# Mutating a nanobody against a small heat shock protein domain

An aspartate sits on a loop of the target, placing a negative charge beside strands rich in hydrophobic side chains. The target is an SHSP domain-containing protein from Methanosarcinaceae, and the binder is a nanobody. All structures and changes in binding described here come from computer prediction rather than laboratory measurement.

Target sequence: MYHDDKHERLTIEVELPDVMDEHITLIMHENSFYIKAFSETVEYMGSYFLDGPVDPEKTVAVNNNGMLTITVPYKEGFACARFVPID

Starting nanobody: QVQLVETGGGLVQPGGSLRLSCTASGFTISSGSMNWVRQAPGKGLEWLSGIAGSIGILSYADSVKGRFTISRDNAKNTLYLQMNSLQPDDTAVYFCARADSSGPVTDPDEYDYWGQGTQVTVSS

Computed backbone of the complex, before any changes:
Amino acid sequence: MYHDDKHERLTIEVELPDVMDEHITLIMHENSFYIKAFSETVEYMGSYFLDGPVDPEKTVAVNNNGMLTITVPYKEGFACARFVPID
Amino acid sequence: QVQLVETGGGLVQPGGSLRLSCTASGFTISSGSMNWVRQAPGKGLEWLSGIAGSIGILSYADSVKGRFTISRDNAKNTLYLQMNSLQPDDTAVYFCARADSSGPVTDPDEYDYWGQGTQVTVSS
């Protein structure tokens, strides 16, 4: 089992229209992630399972005008939860 | 009765494009995780992309990111896969499948309903 030189990655895209970067919280775990996001008129919170494990320490997240793109490699060892900065 | 029916497969030359469709009946596609999976000749199942939950969380395997685009039309209860820049090793039977989850599910062992698949052949 195994494929490791390849650093396979999972890309997740979430539409968060009209939400500014500083109003998005993303917490990534090995087998789940949590998003909280708000604007003047809406608030969104959701937790979602992942088939992982993924590596939270190597997660990148970018908000492009209301499209949050999360890219994370699958984990080959263990990892801890971390806050993910929004670009 | 739950049913998933794929259409849109066929023969295409390298560099070409195809759009696959998967029409669901017996359940609402936004109530779960909808996924595209392929099986190349002599290979196991490979998850490609999914769209999940009412908000439509998208997910992509690295092998197809940038070339394939998943989408859905909830009014038509139909899932789509736009495949661009196709190459011979994209040759496979492509299945749509469902998991009972509001978030991404990338392990095909978790899928509870499958279509019968549509053949895509990329050959010069």

Numbering runs sequentially along each chain and follows no antibody scheme. Binder L58, Y60 and D62 pair backbone to backbone with target E13, T11 and R9, as neighbouring strands do in a sheet. The binder's CDR3 loop reaches the aspartate, D51. The starting design is the first running best, and mutations carry forward only when a variant scores above the running best.

## D109G

Binder D109, in CDR3, has no steady contact with the target. With glycine there, the variant scores about level with the running best and is not kept. G109 makes no steady contact either, suggesting that this side chain matters little to the interface.

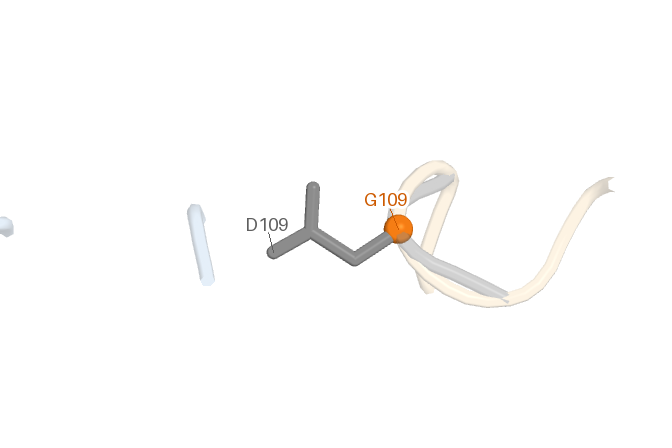
D109G is shown with no target residue near enough to draw; in close-ups, old side chains are gray, new ones orange and target residues blue. Each close-up shows one of several predicted models, with close polar atoms joined by dashes; the description keeps to bonds found in a majority of the models.

## D100E/V105P

Also in CDR3, D100 makes no lasting target contact, while V105 grazes target D51. The variant comes out behind in the prediction and has no reliable placement on the target. Proline may restrict the loop's backbone, or the longer glutamate may disturb its shape, but the two effects cannot be separated.

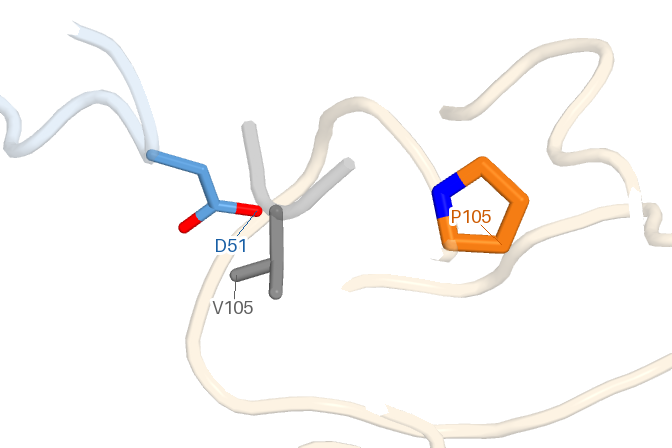
V105P is overlaid on the earlier pose beside target D51.

## I57V/S59D

In CDR2, I57 packs against target V14 and Y48, and S59 lightly touches target L10, T11 and I12. The pair is expected to reduce affinity greatly. The pose becomes uncertain, perhaps because valine fills less hydrophobic space or because aspartate brings a charge close to nonpolar side chains.

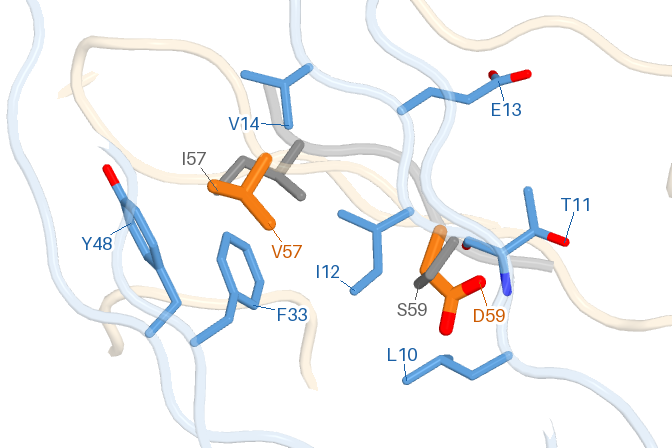
I57V/S59D appears with target L10 through V14, F33 and Y48.

## I55T/L58A

CDR2 residue I55 brushes target V14 and Y48, while L58 both rests against target E13 and hydrogen bonds to its backbone. This variant scores far below the running best, and its contacts cannot be assigned with confidence. Alanine can still form backbone bonds, so lost side-chain packing at either position is a plausible cause.

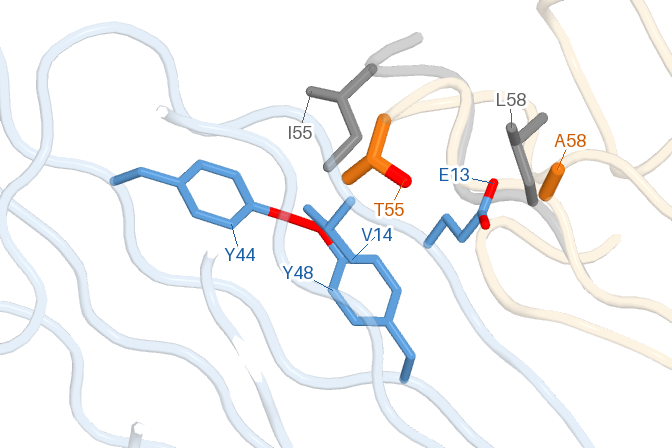
I55T/L58A is overlaid on the earlier pose with target E13, V14, Y44 and Y48.

## P104Q

P104 in CDR3 sits against a hydrophobic patch formed by target I12, F33 and L50. The glutamine variant is expected to be a much weaker binder. No dependable pose emerges. A flexible polar side chain probably replaces neither the compact packing of the proline ring nor its restraint on the loop.

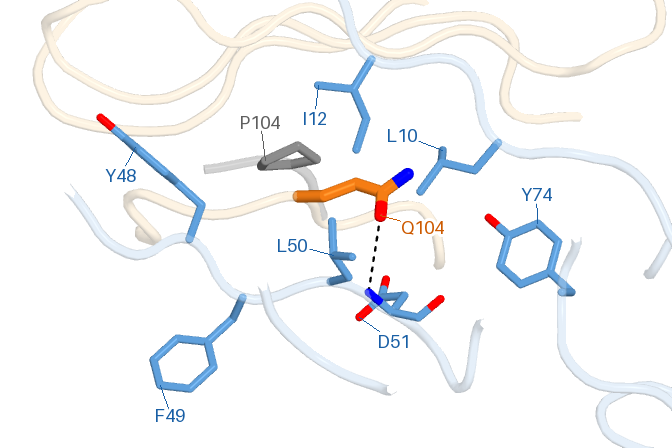
P104Q is shown among target residues including I12, F49 and L50.

## I57Y/T106S

Binder I57 lies against target V14 and Y48, and T106 in CDR3 hydrogen bonds to target D51. The prediction puts this variant far behind, with no trustworthy arrangement of the complex. Tyrosine may be too bulky for the space isoleucine fills, though the loss of threonine's methyl group could also be responsible.

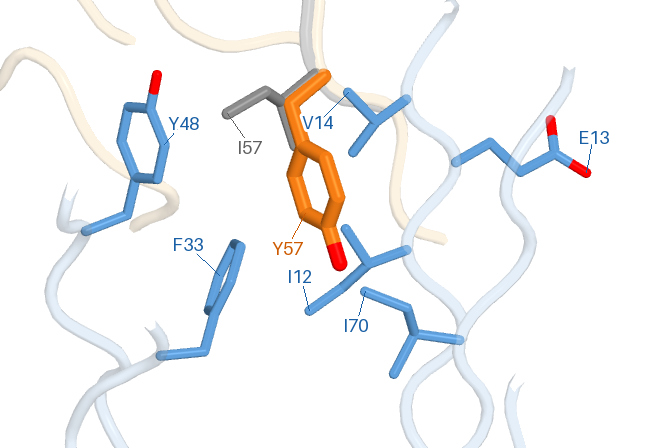
I57Y is overlaid on the earlier pose near target I12, V14, F33 and Y48.

## I55N/L58Y

These CDR2 mutations replace I55, at the edge of target V14 and Y48, and L58, which pairs with target E13. Predicted affinity drops sharply, and the binder's position is left in doubt. Asparagine removes hydrophobic surface and tyrosine adds bulk, but this variant alone cannot show which matters.

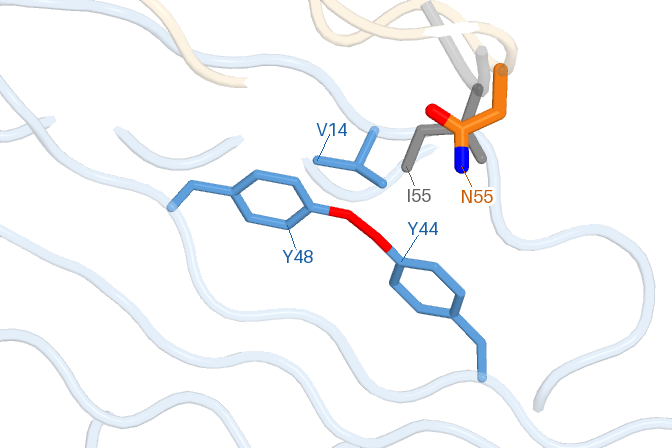
I55N is overlaid on the earlier pose with target V14, Y44 and Y48.

## G103V

G103 in CDR3 makes only glancing contact with target Y48 and F49. Valine here scores far below the running best and yields no convincing pose. Its branched side chain may crowd the aromatic rings, or the loop may need backbone angles that only glycine adopts easily.

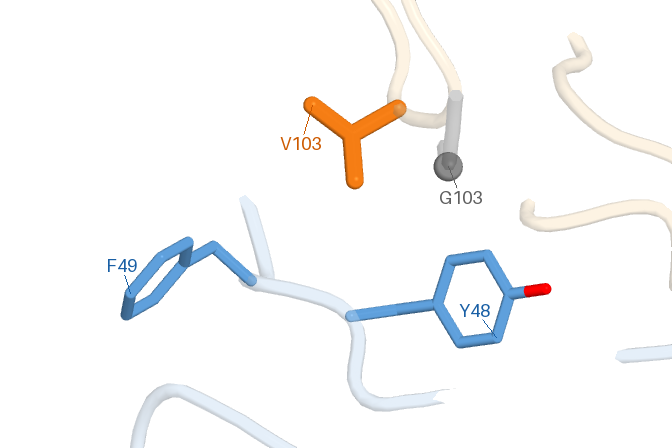
G103V is shown beside target Y48 and F49.

## G56Y/V105H

G56 in CDR2 just reaches target E13, as V105 in CDR3 does target D51. Together the mutations are expected to reduce affinity. The new contacts are uncertain, but both mutations add a ring, and either might be hard for its loop to accommodate.

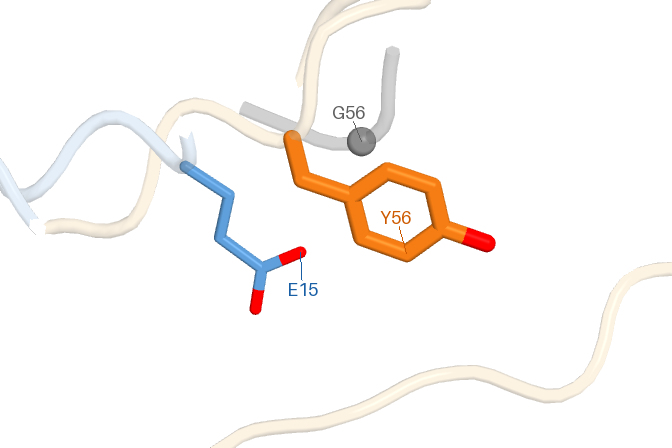
G56Y is shown near target E15.

## S59H/P104Y

Binder S59 skims target L10 through I12, while P104 rests on target I12, F33 and L50. The variant comes out far behind in the prediction, without a settled pose. Histidine could crowd the paired strands, and tyrosine could overfill the space that proline occupies.

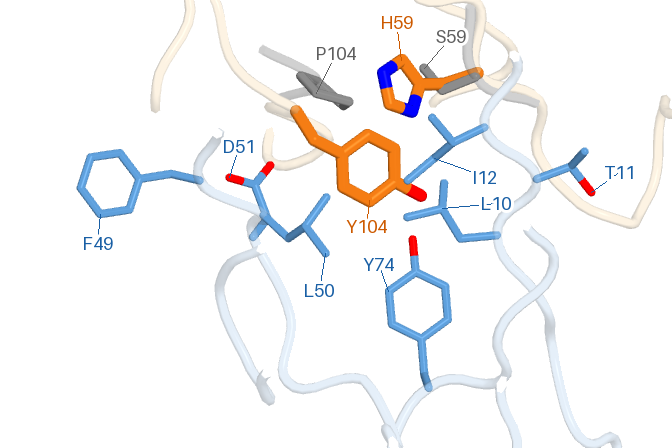
S59H/P104Y is overlaid on the earlier pose with target residues including L10, T11, I12 and L50.

## P104M

Methionine replaces binder P104 at the patch of target I12, F33 and L50. A large reduction in affinity is expected, and the complex is not reliably modelled. Since methionine is nonpolar, hydrophobicity alone appears insufficient at this position.

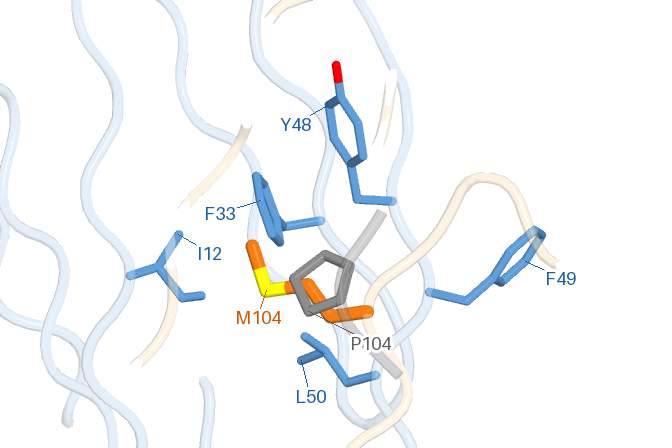
P104M appears with target I12, F33, Y48, F49 and L50.

## P104L

Leucine puts a branched side chain in place of binder P104, facing the same target patch. This variant scores far below the running best and has no clear pose. The three single replacements together suggest that the site depends on proline's compact shape, its backbone constraint, or both.

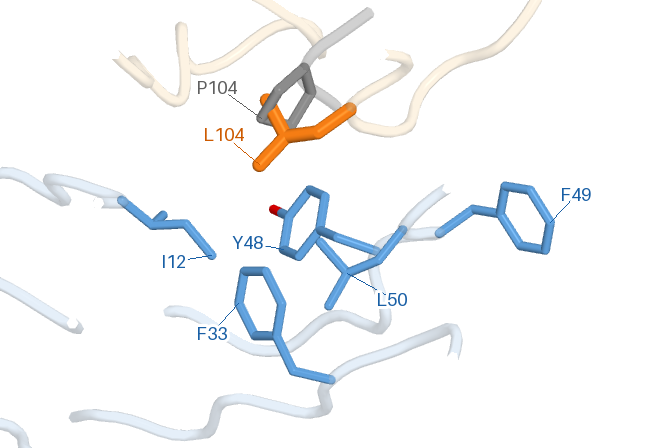
P104L appears with target I12, F33, Y48, F49 and L50.

## V105N/D107Y

In CDR3, V105 lightly touches target D51, while D107 packs against it and makes a backbone hydrogen bond to it. The variant is expected to be a weaker binder. Its contacts remain unresolved. Removing a negative charge near D51 might be helpful in itself, but tyrosine's bulk or the loss of valine could outweigh that.

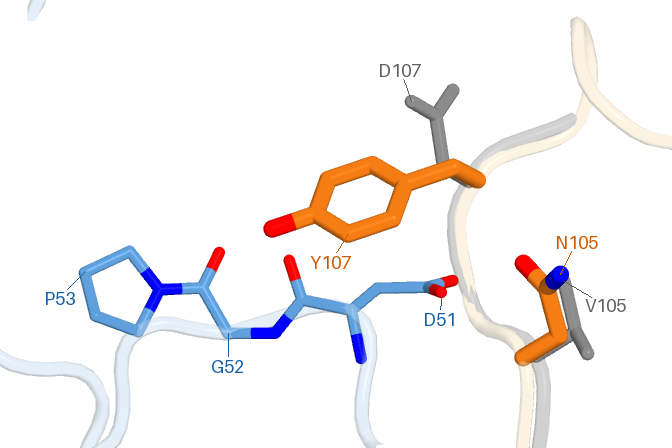
V105N/D107Y is overlaid on the earlier pose beside target D51, G52 and P53.

## T106S

Binder T106, which hydrogen bonds to target D51, now changes on its own. Serine comes out far behind in the prediction, leaving no dependable pose. It retains a hydroxyl, so threonine's methyl group probably contributes packing or holds the local geometry. This mutation could account for the I57Y/T106S result, which leaves the effect of I57Y unknown.

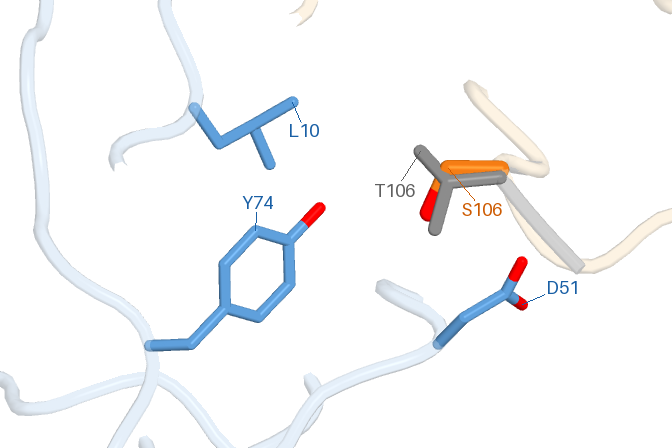
T106S is overlaid on the earlier pose with target L10, D51 and Y74.

## S102G/D107N

In CDR3, S102 grazes target Y48, and D107 lies against target D51 with a backbone hydrogen bond to it. The pair is expected to enhance affinity, and this variant becomes the running best.

G102 and N107 make the same contacts as the residues they replace, so contacts alone do not explain the gain. Asparagine is close to aspartate in size but neutral, and may ease repulsion from D51. Glycine may also let the loop relax. Neither mutation is tested alone, and both carry forward.

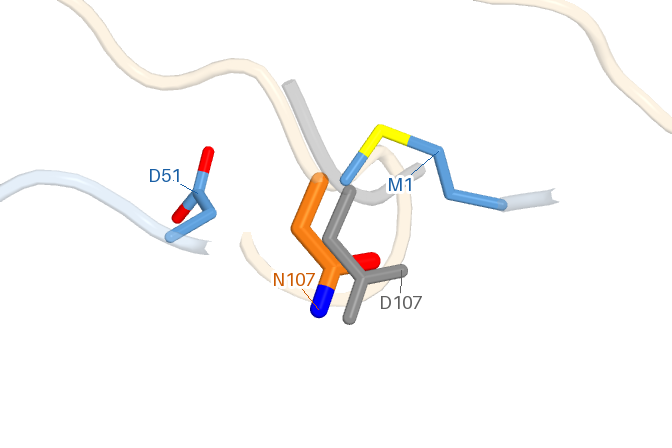
D107N is shown with target M1 and D51.

## L58Y

Binder L58 packs against target E13 and pairs with its backbone. Tyrosine leaves predicted affinity about unchanged, so the running best keeps leucine. Y58 preserves both interactions and adds packing and a hydrogen bond with target E15, showing that extra contacts need not improve a prediction. Its tolerance points toward I55N as the problem in I55N/L58Y, although that variant has a different CDR3.

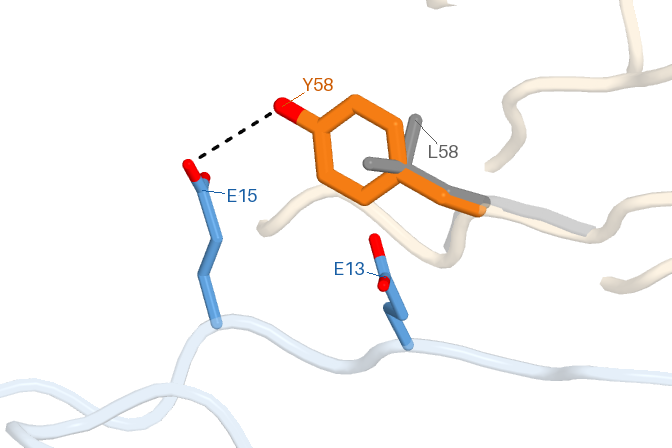
L58Y is shown beside target E13 and E15.

## I57T

Threonine replaces binder I57, which nestles against target V14 and Y48. The variant scores far below the running best and cannot be placed with confidence. Threonine is branched like isoleucine but smaller and polar, and likely covers this hydrophobic surface poorly.

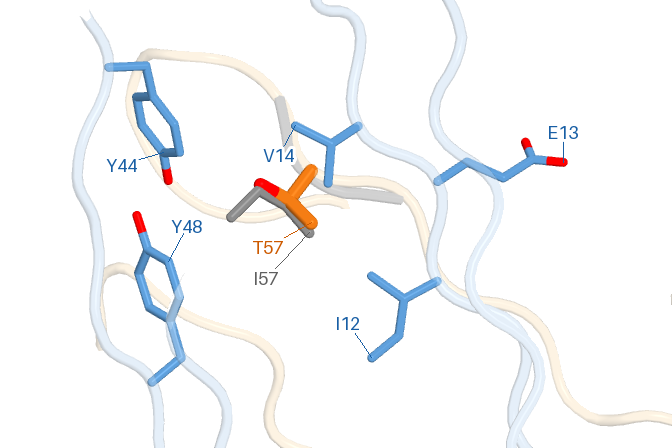
I57T is overlaid on the earlier pose with target residues including V14, Y44 and Y48.

## T106K

Lysine brings a positive charge to binder position 106, where threonine hydrogen bonds to target D51. The result is expected to be a much weaker binder. There is no credible pose in which to look for a salt bridge. Taken with T106S, this suggests that the position needs threonine's particular shape, which an opposite charge to D51 does not make up for.

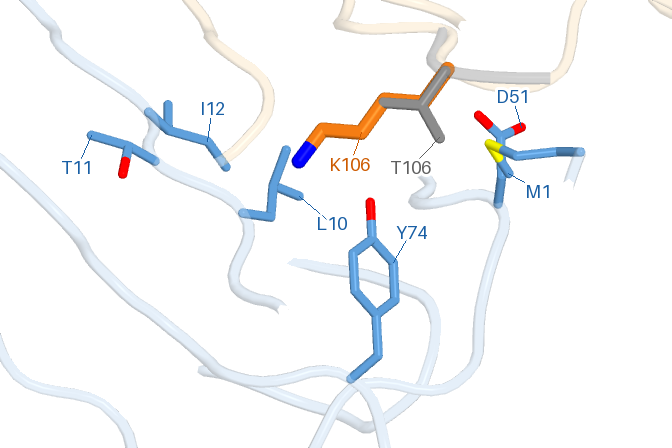
T106K is overlaid on the earlier pose near target L10, I12, D51 and Y74.

## E110R

E110 in CDR3 holds its negative charge close to that of target D51. The arginine variant comes out ahead in the prediction and becomes the running best. R110 forms a salt bridge with D51 and packs against both it and target F49. The likely benefit is that repulsion turns into attraction, while the long side chain adds contact with an aromatic neighbour.

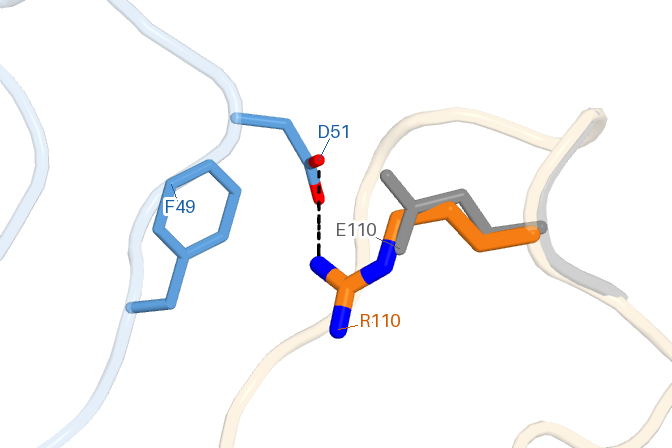
E110R is shown with target F49 and D51.

## The final design: S102G/D107N/E110R

The overall best design has this sequence: QVQLVETGGGLVQPGGSLRLSCTASGFTISSGSMNWVRQAPGKGLEWLSGIAGSIGILSYADSVKGRFTISRDNAKNTLYLQMNSLQPDDTAVYFCARADSGGPVTNPDRYDYWGQGTQVTVSS

It scores far above the starting nanobody, and its interface is predicted with confidence. All three mutations lie in CDR3, and the backbone pairing with target R9, T11 and E13 persists. The final model also shows binder I55 packing against target Y44, and salt bridges from binder D62 and K65 to target R9 and E13, respectively.

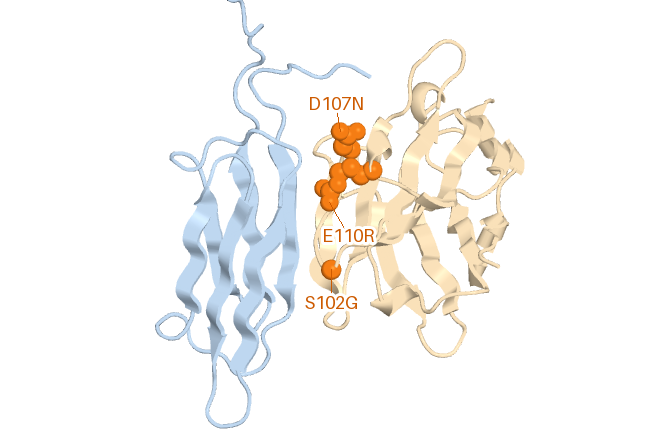
The final complex shows the target in pale blue and the binder in pale orange, with side chains that differ from the start as orange spheres.

## What this target wants from a binder

The predictions favor a binder that pairs its backbone with the target strand through positions 58, 60 and 62, supported by binder W47 against target L10. Those framework contacts are modelled but untested by mutation. Position 58 accepts leucine or tyrosine.

On the hydrophobic surface, they favor isoleucine at binder position 57 against target V14 and Y48, probably a nonpolar residue at binder position 55, and glycine at 103 followed by proline at 104, the latter against target I12 and F33. Around target D51, the preferred binder residues are threonine at 106, arginine at 110, and neutral asparagine at 107 in combination with glycine at 102.

The changes to avoid are a small polar residue at binder position 57, added bulk at 103, and replacement of P104 or T106, even by chemically similar residues. The predictions also favor keeping acidic side chains away from target D51, and meeting it with a positive charge from binder position 110 rather than 106.